Designing a nanobody against a Sphingomonas DUF2147 domain-containing protein

The target was a DUF2147 domain-containing protein from Sphingomonas: MRVWSGIVAALGMAVALPASAFAPGVSPAGLWLSPHSNVAVRTAPCGARLCGWVVWASPAARADAKDGGVERLLGTELLENYAADGSGAWTGTVFVPDMGRRFASRIDLPNADTLRIRGCLWGGMLCRSQNWSRIAQVPHG

The starting nanobody, numbered sequentially along its chain, was: QVQLQESGGGLVQAGGSLRLSCAVSGITNKYPIYYWYRQAPGKQRELVAIITFDDDTAYADSAKGRFTISRDNTKNTVYLQMDNLKPEDTAVYYCNADWRSKHYWGQGTQVTVSS

Structure prediction before any mutation:
């Protein structure tokens, strides 16, 4: 769908990269590129939680967010207050700027280079997920 | 100026059908999510069905297999088709729109299912 495809879309392929220095095993902290390569997010600890902020977005992605009521997409928190749930996943809230809407969410890492973000409505009755790819540096443009 | 107005409620015998309509105005080109809720006397309001802007749907267990949510964008209307109605379905039914991080409610329409 256009809204989901603008920021959230299609399954990605896993690519293995070195383990993160943040914790034993695979760390959810880092830089992540959306499936359509139009938004990049930095994830990092925010207190005892994990959070994620937009650090880059294409002009088209910024325009779509503005249509959804988000005037300044850069610096916007997309991944809000995720708590580790003991299973290797984190639960929290994802903000979708195109929709101006928040969803209950779960993230995990199918591998070191993929952040899988699942957003759900109504206690998990209607869910969608995206695979974001780890990147080494913020895109230019 | 978002407004939702429900219609199509009434009195029906058990086993019958009703189609509820929700006329929507004031929602423009952004991606609403629509809900039907119901509230029986003395009970808390409960969610019945969801439809997204791109026509994904979900239902409460009590509604599955009997109720169908749909919409017509050309008429700006959301529907709830209710089949095989039971006395337990008696309630005021509310349309709700979730748009731009706000919820908008209609005034409700009464559905009464007699045994």
């Amino acid at each position: 769908m256009r809204v989901w495809s603008g920021i959230v879309a299609a399954l990605g392929m896993a690519v293995a990269l070195p383990a993160s220095a943040f914790a034993p095993g695979v760390s959810p902290a880092g830089l992540w590129l959306s499936p359509h390569s139009n938004v990049a997010v930095r994830t990092a600890p925010c207190g005892a939680r994990l959070c994620g902020w937009v650090v880059w977005a294409s002009p088209a992605a910024r325009a779509d967010a503005k249509d959804g009521g988000v005037e300044r997409l850069l610096g916007t928190e997309l991944l809000e207050n995720y708590a580790a749930d003991g299973s290797g996943a984190w639960t929290g809230t994802v903000f979708v700027p195109d929709m101006g809407r928040r969803f209950a969410s779960r993230i995990d890492l199918p591998n070191a280079d993929t952040l899988r973000i699942r957003g759900c409505l109504w206690g998990g009755m209607l869910c969608r997920s995206q695979n974001w790819s780890r990147i080494a540096q913020v895109p230019h443009g | 100026q978002v407004q939702l107005q429900e219609s199509g409620g009434g009195l029906v015998q058990a086993g019958g059908s009703l189609r509820l309509s929700c006329a929507v105005s004031g929602i423009t080109n952004k991606y609403p999510i629509y809900y039907w809720y119901r509230q029986a006397p003395g009970k808390q309001r409960e969610l019945v069905a969801i439809i997204t802007f791109d026509d994904d749907t979900a239902y409460a267990d009590s509604a599955k297999g009997r109720f169908t949510i749909s919409r017509d964008n050309t008429k700006n209307t959301v529907y709830l088709q209710m089949d095989n109605l039971k006395p337990e379905d008696t309630a005021v039914y509310y349309c709700n729109a979730d748009w731009r991080s706000k919820h908008y409610w209609g005034q409700g329409t009464q559905v009464t299912v007699s045994s």

All structures and binding effects described here were predicted by computer, not measured.

1. Upon D54E + D98E, the complex was predicted to form about as readily, and we kept the starting sequence as the working design. The binder's D54 in CDR2 and D98 in CDR3 had formed salt bridges with target R128 and R101, respectively. Glutamate preserves the charge, but the variant could not be placed reliably, so whether the bridges survived was unclear.

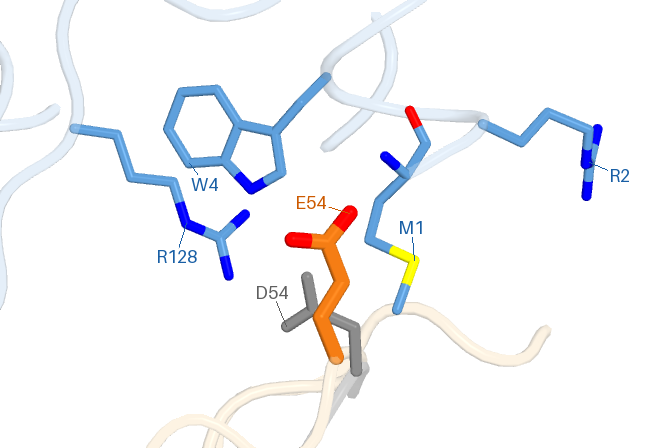
D54E overlaid on the earlier pose near target R2, W4 and R128, with the old side chain gray, the new one orange and target residues blue. These views use one predicted model apiece and draw its polar contacts as dashes; only those that persist from model to model count as bonds in the text.

2. F53P + K102V strengthened predicted binding and gave us a new working design. In CDR2, F53 had lain against target V3 and M99; the smaller, rigid proline kept only M99. Position 102 in CDR3 made no lasting contact either way. The binder's Y31 gained a hydrogen bond to target D64, while its D54 lost the bridge to R128. These contacts did not clearly explain the gain.

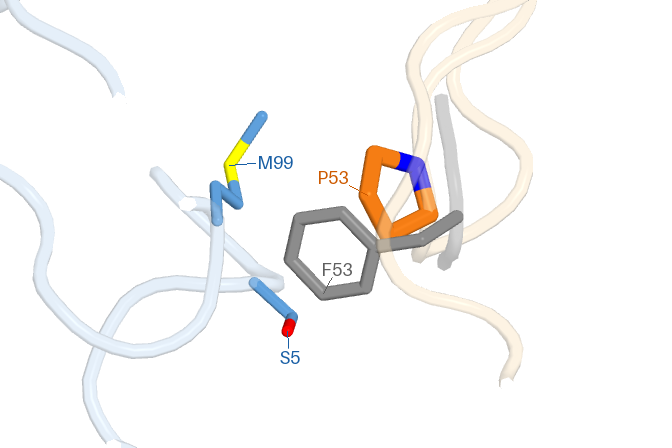
F53P near target S5 and M99, with the old binder overlaid on the new pose.

3. Given D98E + W99R, the variant was expected to surpass the working design, and it took over. The binder's E98 kept the salt bridge to target R101. Next door in CDR3, tryptophan had only grazed target D67, whereas arginine hydrogen-bonded to its backbone. A long, positive donor plausibly suited this acidic spot, although neither mutation was tested alone.

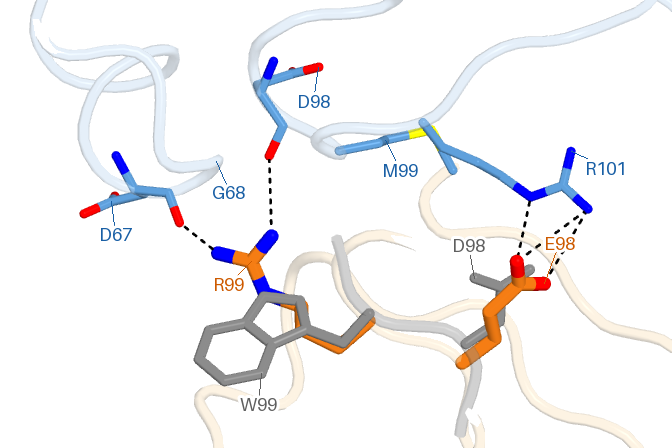
D98E + W99R among target D67, G68, D98, M99 and R101.

4. Upon D56Q + T57I, the modelled complex formed less readily, so we dropped the pair. In CDR2, D56 had touched target L126 and formed a salt bridge with R128; neutral glutamine kept only L126. Position 57 merely brushed L126 before and after. The missing charge may have mattered, though the binder's I33 also lost contact with target R101 and F103.

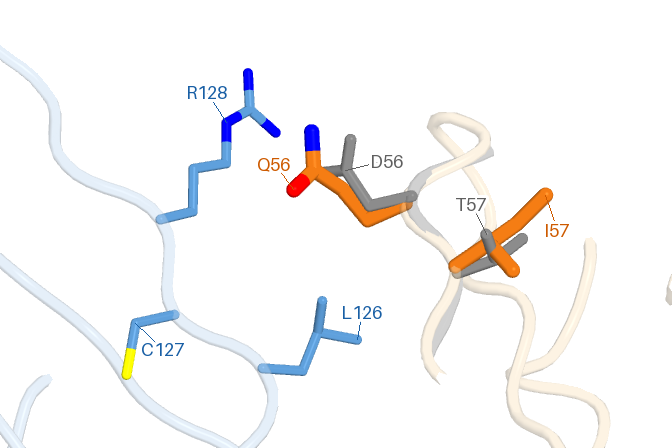
D56Q + T57I beside target L126, C127 and R128.

5. P53V + D56E weakened predicted binding and was set aside. Valine scarcely reached target M99, where proline had rested. Glutamate still touched target L126 and R128 but formed no salt bridge, suggesting that geometry mattered as well as charge.

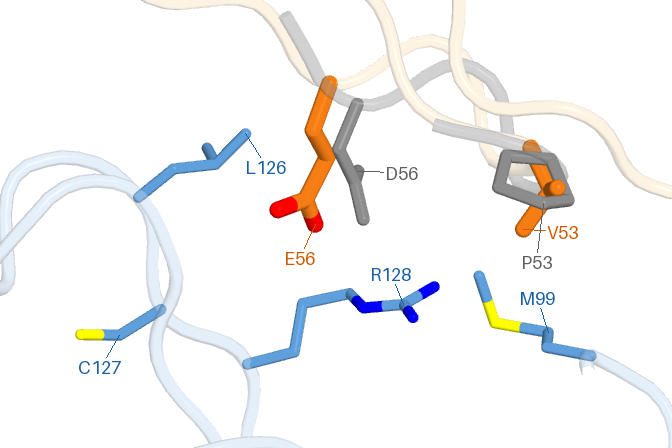
P53V + D56E near target M99, L126 and R128.

6. Given A58L + R99H, the variant was expected to fall short of the working design. In CDR2, the larger leucine stayed on target W122 but traded L126 for M125, and the binder's framework residue A60 lost W122, possibly through crowding. Histidine, shorter than arginine and mostly neutral, gave up the hydrogen bond to the backbone of target D67.

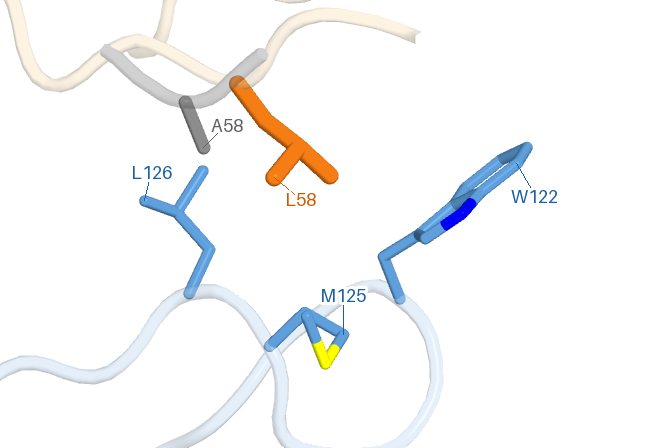
A58L beside target W122, M125 and L126.

7. Upon Y35E + D56Y, the complex was predicted to form far less readily, and no dependable pose emerged. The binder's Y35 had sat at the edge of target R101 and L121, and its D56 had paired with R128. Placing a charge near that leucine, or replacing the salt bridge with a bulky ring, could have been responsible.

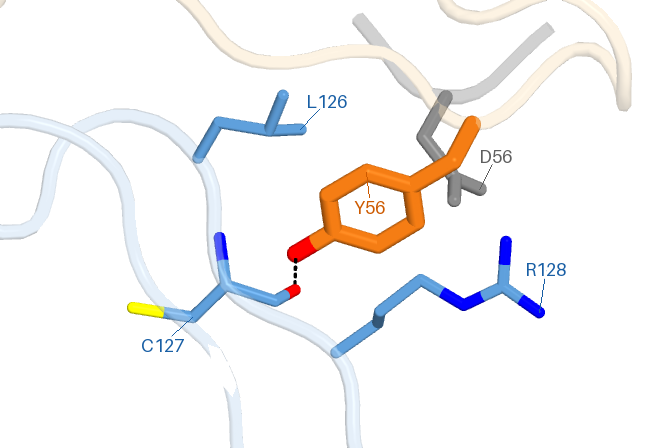
D56Y beside target L126, C127 and R128.

8. I50V + E98Y greatly weakened predicted binding and left the pose uncertain. In CDR2, I50 had lain against target L121 and W122, and valine trimmed just one methyl group. Tyrosine was the more drastic change, removing the charge with which the binder's E98 had engaged target R101, so it seemed the likelier cause.

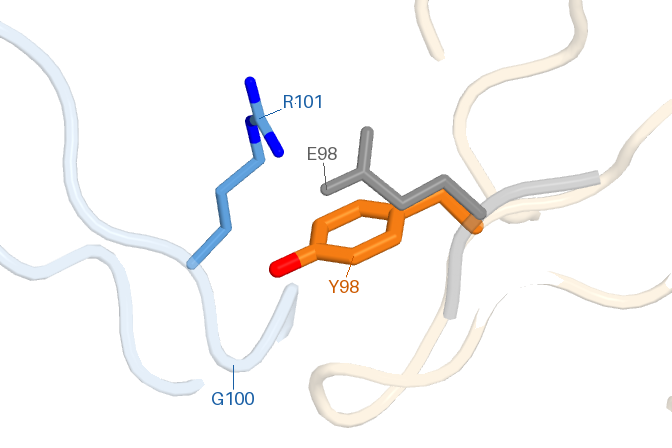
E98Y beside target G100 and R101.

9. Given Y31F + R99H, the variant was expected to bind less well than the working design. In CDR1, Y31 had hydrogen-bonded to target D64 and D67 and touched D98. Phenylalanine lacks that hydroxyl, and here neither it nor the histidine held a stable contact. Both mutations removed bonds to the same acidic patch, perhaps too many at once.

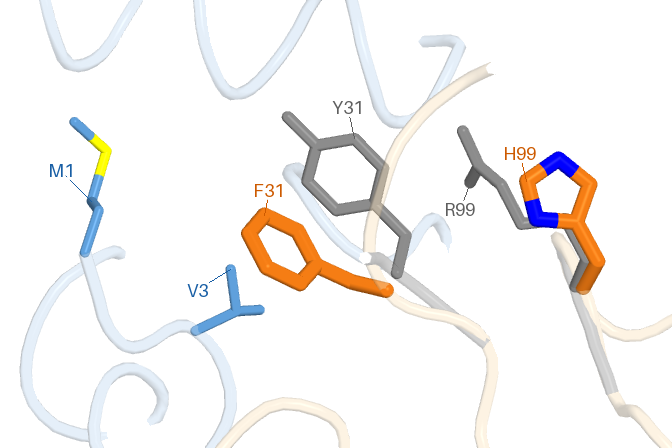
Y31F + R99H with target M1 and V3, the old binder overlaid on the new pose.

10. Upon Y31F + I50V, the modelled complex formed more readily, and this became the working design. This time F31 settled against target D64, D98 and M99, while V50 retained L121 and W122. The binder's R99 lost its hydrogen bond, but its R100 and S101 gained bonds to the backbone of target K66 and G100, respectively. Both mutations had appeared in losing pairs, so their effects apparently depended on their company.

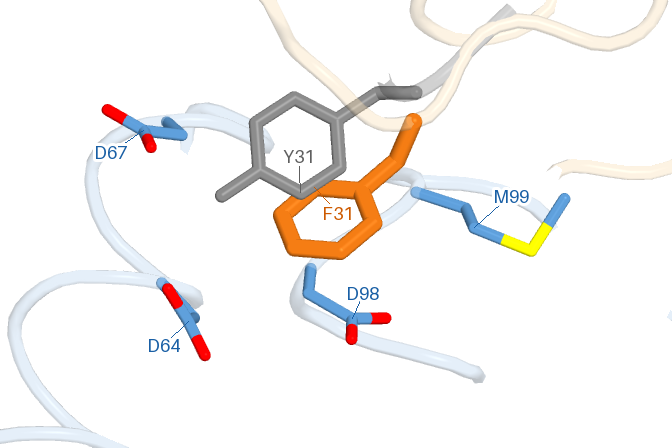
Y31F among target D64, D67, D98 and M99.

11. Y35L + S101D sharply weakened predicted binding, and we discarded it. The binder's S101 had hydrogen-bonded to the backbone of target G100; aspartate, whose charged side chain cannot donate such a bond, only skimmed R101. Leucine reached target W122, but the pose shifted and the binder's F31 lost D64, D98 and M99.

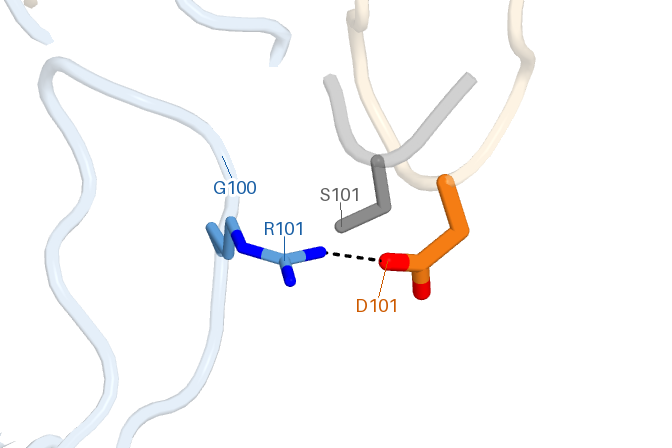
S101D beside target G100 and R101.

12. Given F31T + I33D, the variant was expected to fall far short of the working design, and its pose was unreliable. In CDR1, F31 had covered target D64, D98 and M99, and I33 had covered M99, R101 and F103. Small polar side chains probably could not replace that packing, and burying an aspartate against methionine and phenylalanine would be costly.

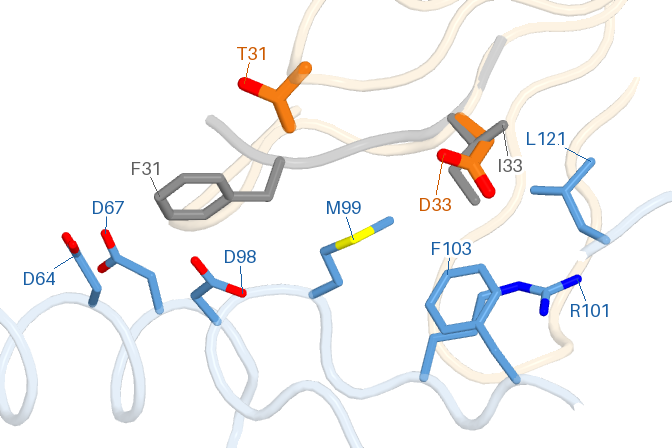
F31T + I33D overlaid on the earlier pose near target D64, D98, M99, R101 and F103.

13. Upon F31H + T52V, the complex was predicted to form less readily, so the working design stood. Valine in CDR2 turned a glancing contact with target L126 into a closer one. Histidine, however, held none of phenylalanine's contacts with target D64, D98 and M99, hinting that a smaller, more polar ring fitted poorly.

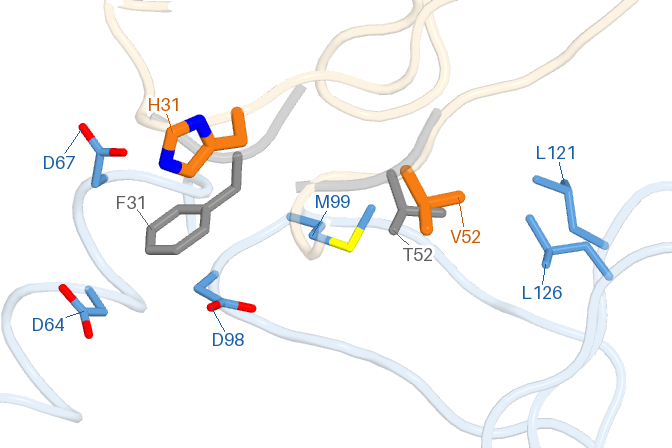
F31H + T52V near target D64, D98, M99, L121 and L126.

14. F31N + R100Y greatly weakened predicted binding, with no trustworthy pose to inspect. The binder's R100 had hydrogen-bonded to the backbone of target K66 and D67 and lain along G68 and G69. Tyrosine probably could not reproduce those bonds, and asparagine removed the ring at binder position 31 as well.

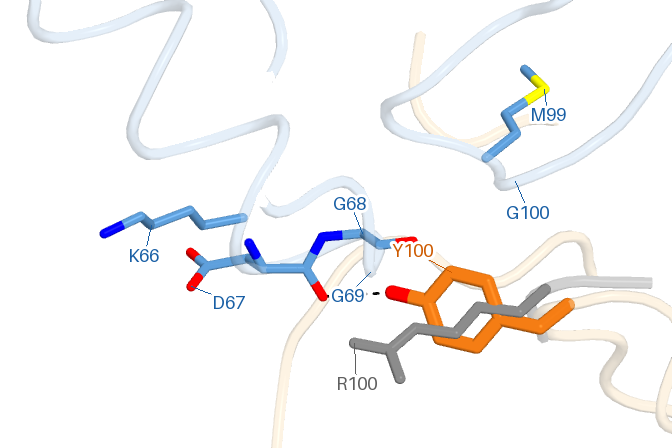
R100Y beside target K66, D67, G68 and G69.

15. Given N29S + P32V, the variant was expected to outperform the working design, and we carried it forward. In CDR1, N29 had simply touched target D67, whereas serine hydrogen-bonded to it. The binder's R99 also regained its bond to that residue's backbone. Position 32 made no lasting contact before or after, so any contribution was probably through loop shape.

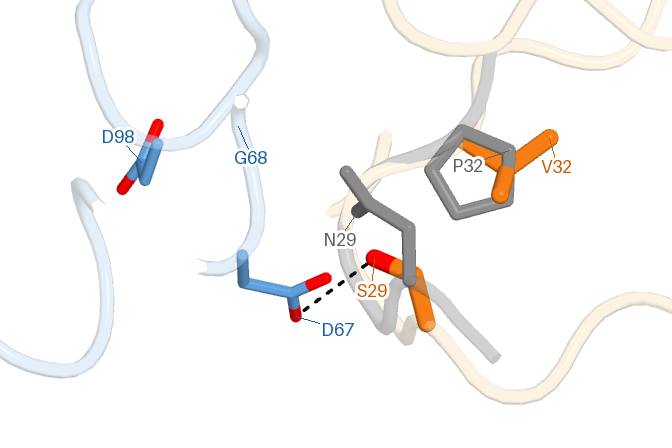
N29S + P32V near target D67, G68 and D98.

16. Upon V50I + R99H, the modelled complex formed less readily, and the pair was dropped. Isoleucine touched target L121 and W122 just as valine had. Histidine lost both the backbone hydrogen bond and the salt bridge that R99 had made with target D67. All three pairs containing R99H had fared worse, which suggested that arginine mattered here.

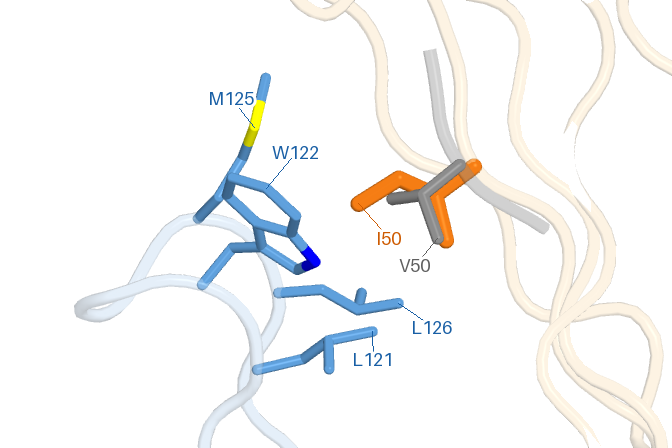
V50I beside target L121, W122, M125 and L126.

17. D56S + R99E weakened predicted binding and was not kept. Serine retained aspartate's contact with target L126 and added a hydrogen bond to R128. Glutamate lost arginine's hold on target D67, plausibly through repulsion between the two acids. The binder's S29 and R100 also lost hydrogen bonds to target D67 and K66, respectively.

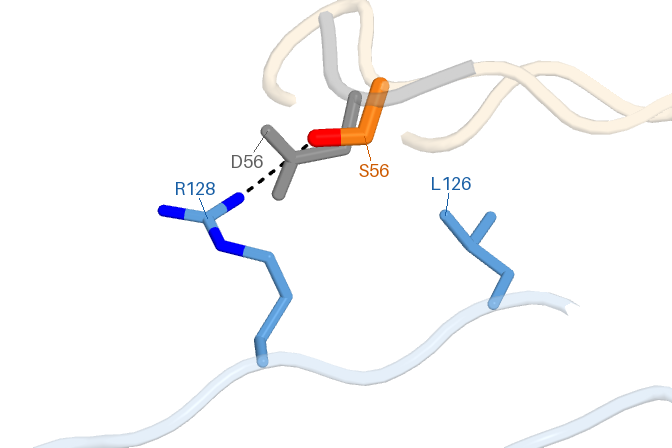
D56S beside target L126 and R128.

The best design came from round 15 and carried N29S + Y31F + P32V + I50V + F53P + D98E + W99R + K102V. It was predicted to bind far better than the start, with a confidently modelled interface: QVQLQESGGGLVQAGGSLRLSCAVSGITSKFVIYYWYRQAPGKQRELVAVITPDDDTAYADSAKGRFTISRDNTKNTVYLQMDNLKPEDTAVYYCNAERRSVHYWGQGTQVTVSS

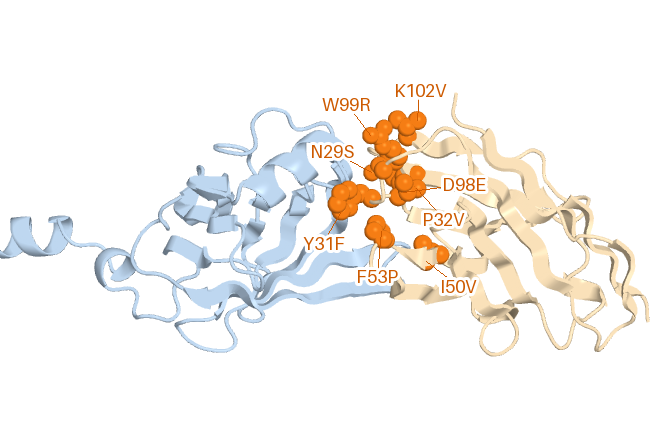
The final complex, with the target pale blue, the binder pale orange and side chains that differ from the start as orange spheres.

So what did this target want? Around its D67, the predictions favored hydrogen-bond donors and positive charge from the binder: serine at 29 and arginines at 99 and 100. They also favored glutamate at binder position 98, facing target R101, and serine at 101, bonding to the backbone of target G100.

The rest was mostly nonpolar packing. The binder's F31, I33 and P53 gathered around target M99, while its L47, V50, A58 and A60 met target W122. Binder D56 rested on target L126, and no pair that replaced it improved the prediction, although its bridge to R128 was absent from the final model.

The predictions argued against histidine or glutamate at binder position 99, smaller polar residues at 31, acids at 33, 35 or 101, tyrosine at 98 or 100, and extra bulk at 58. Because mutations always came in pairs, each of these preferences remained an inference.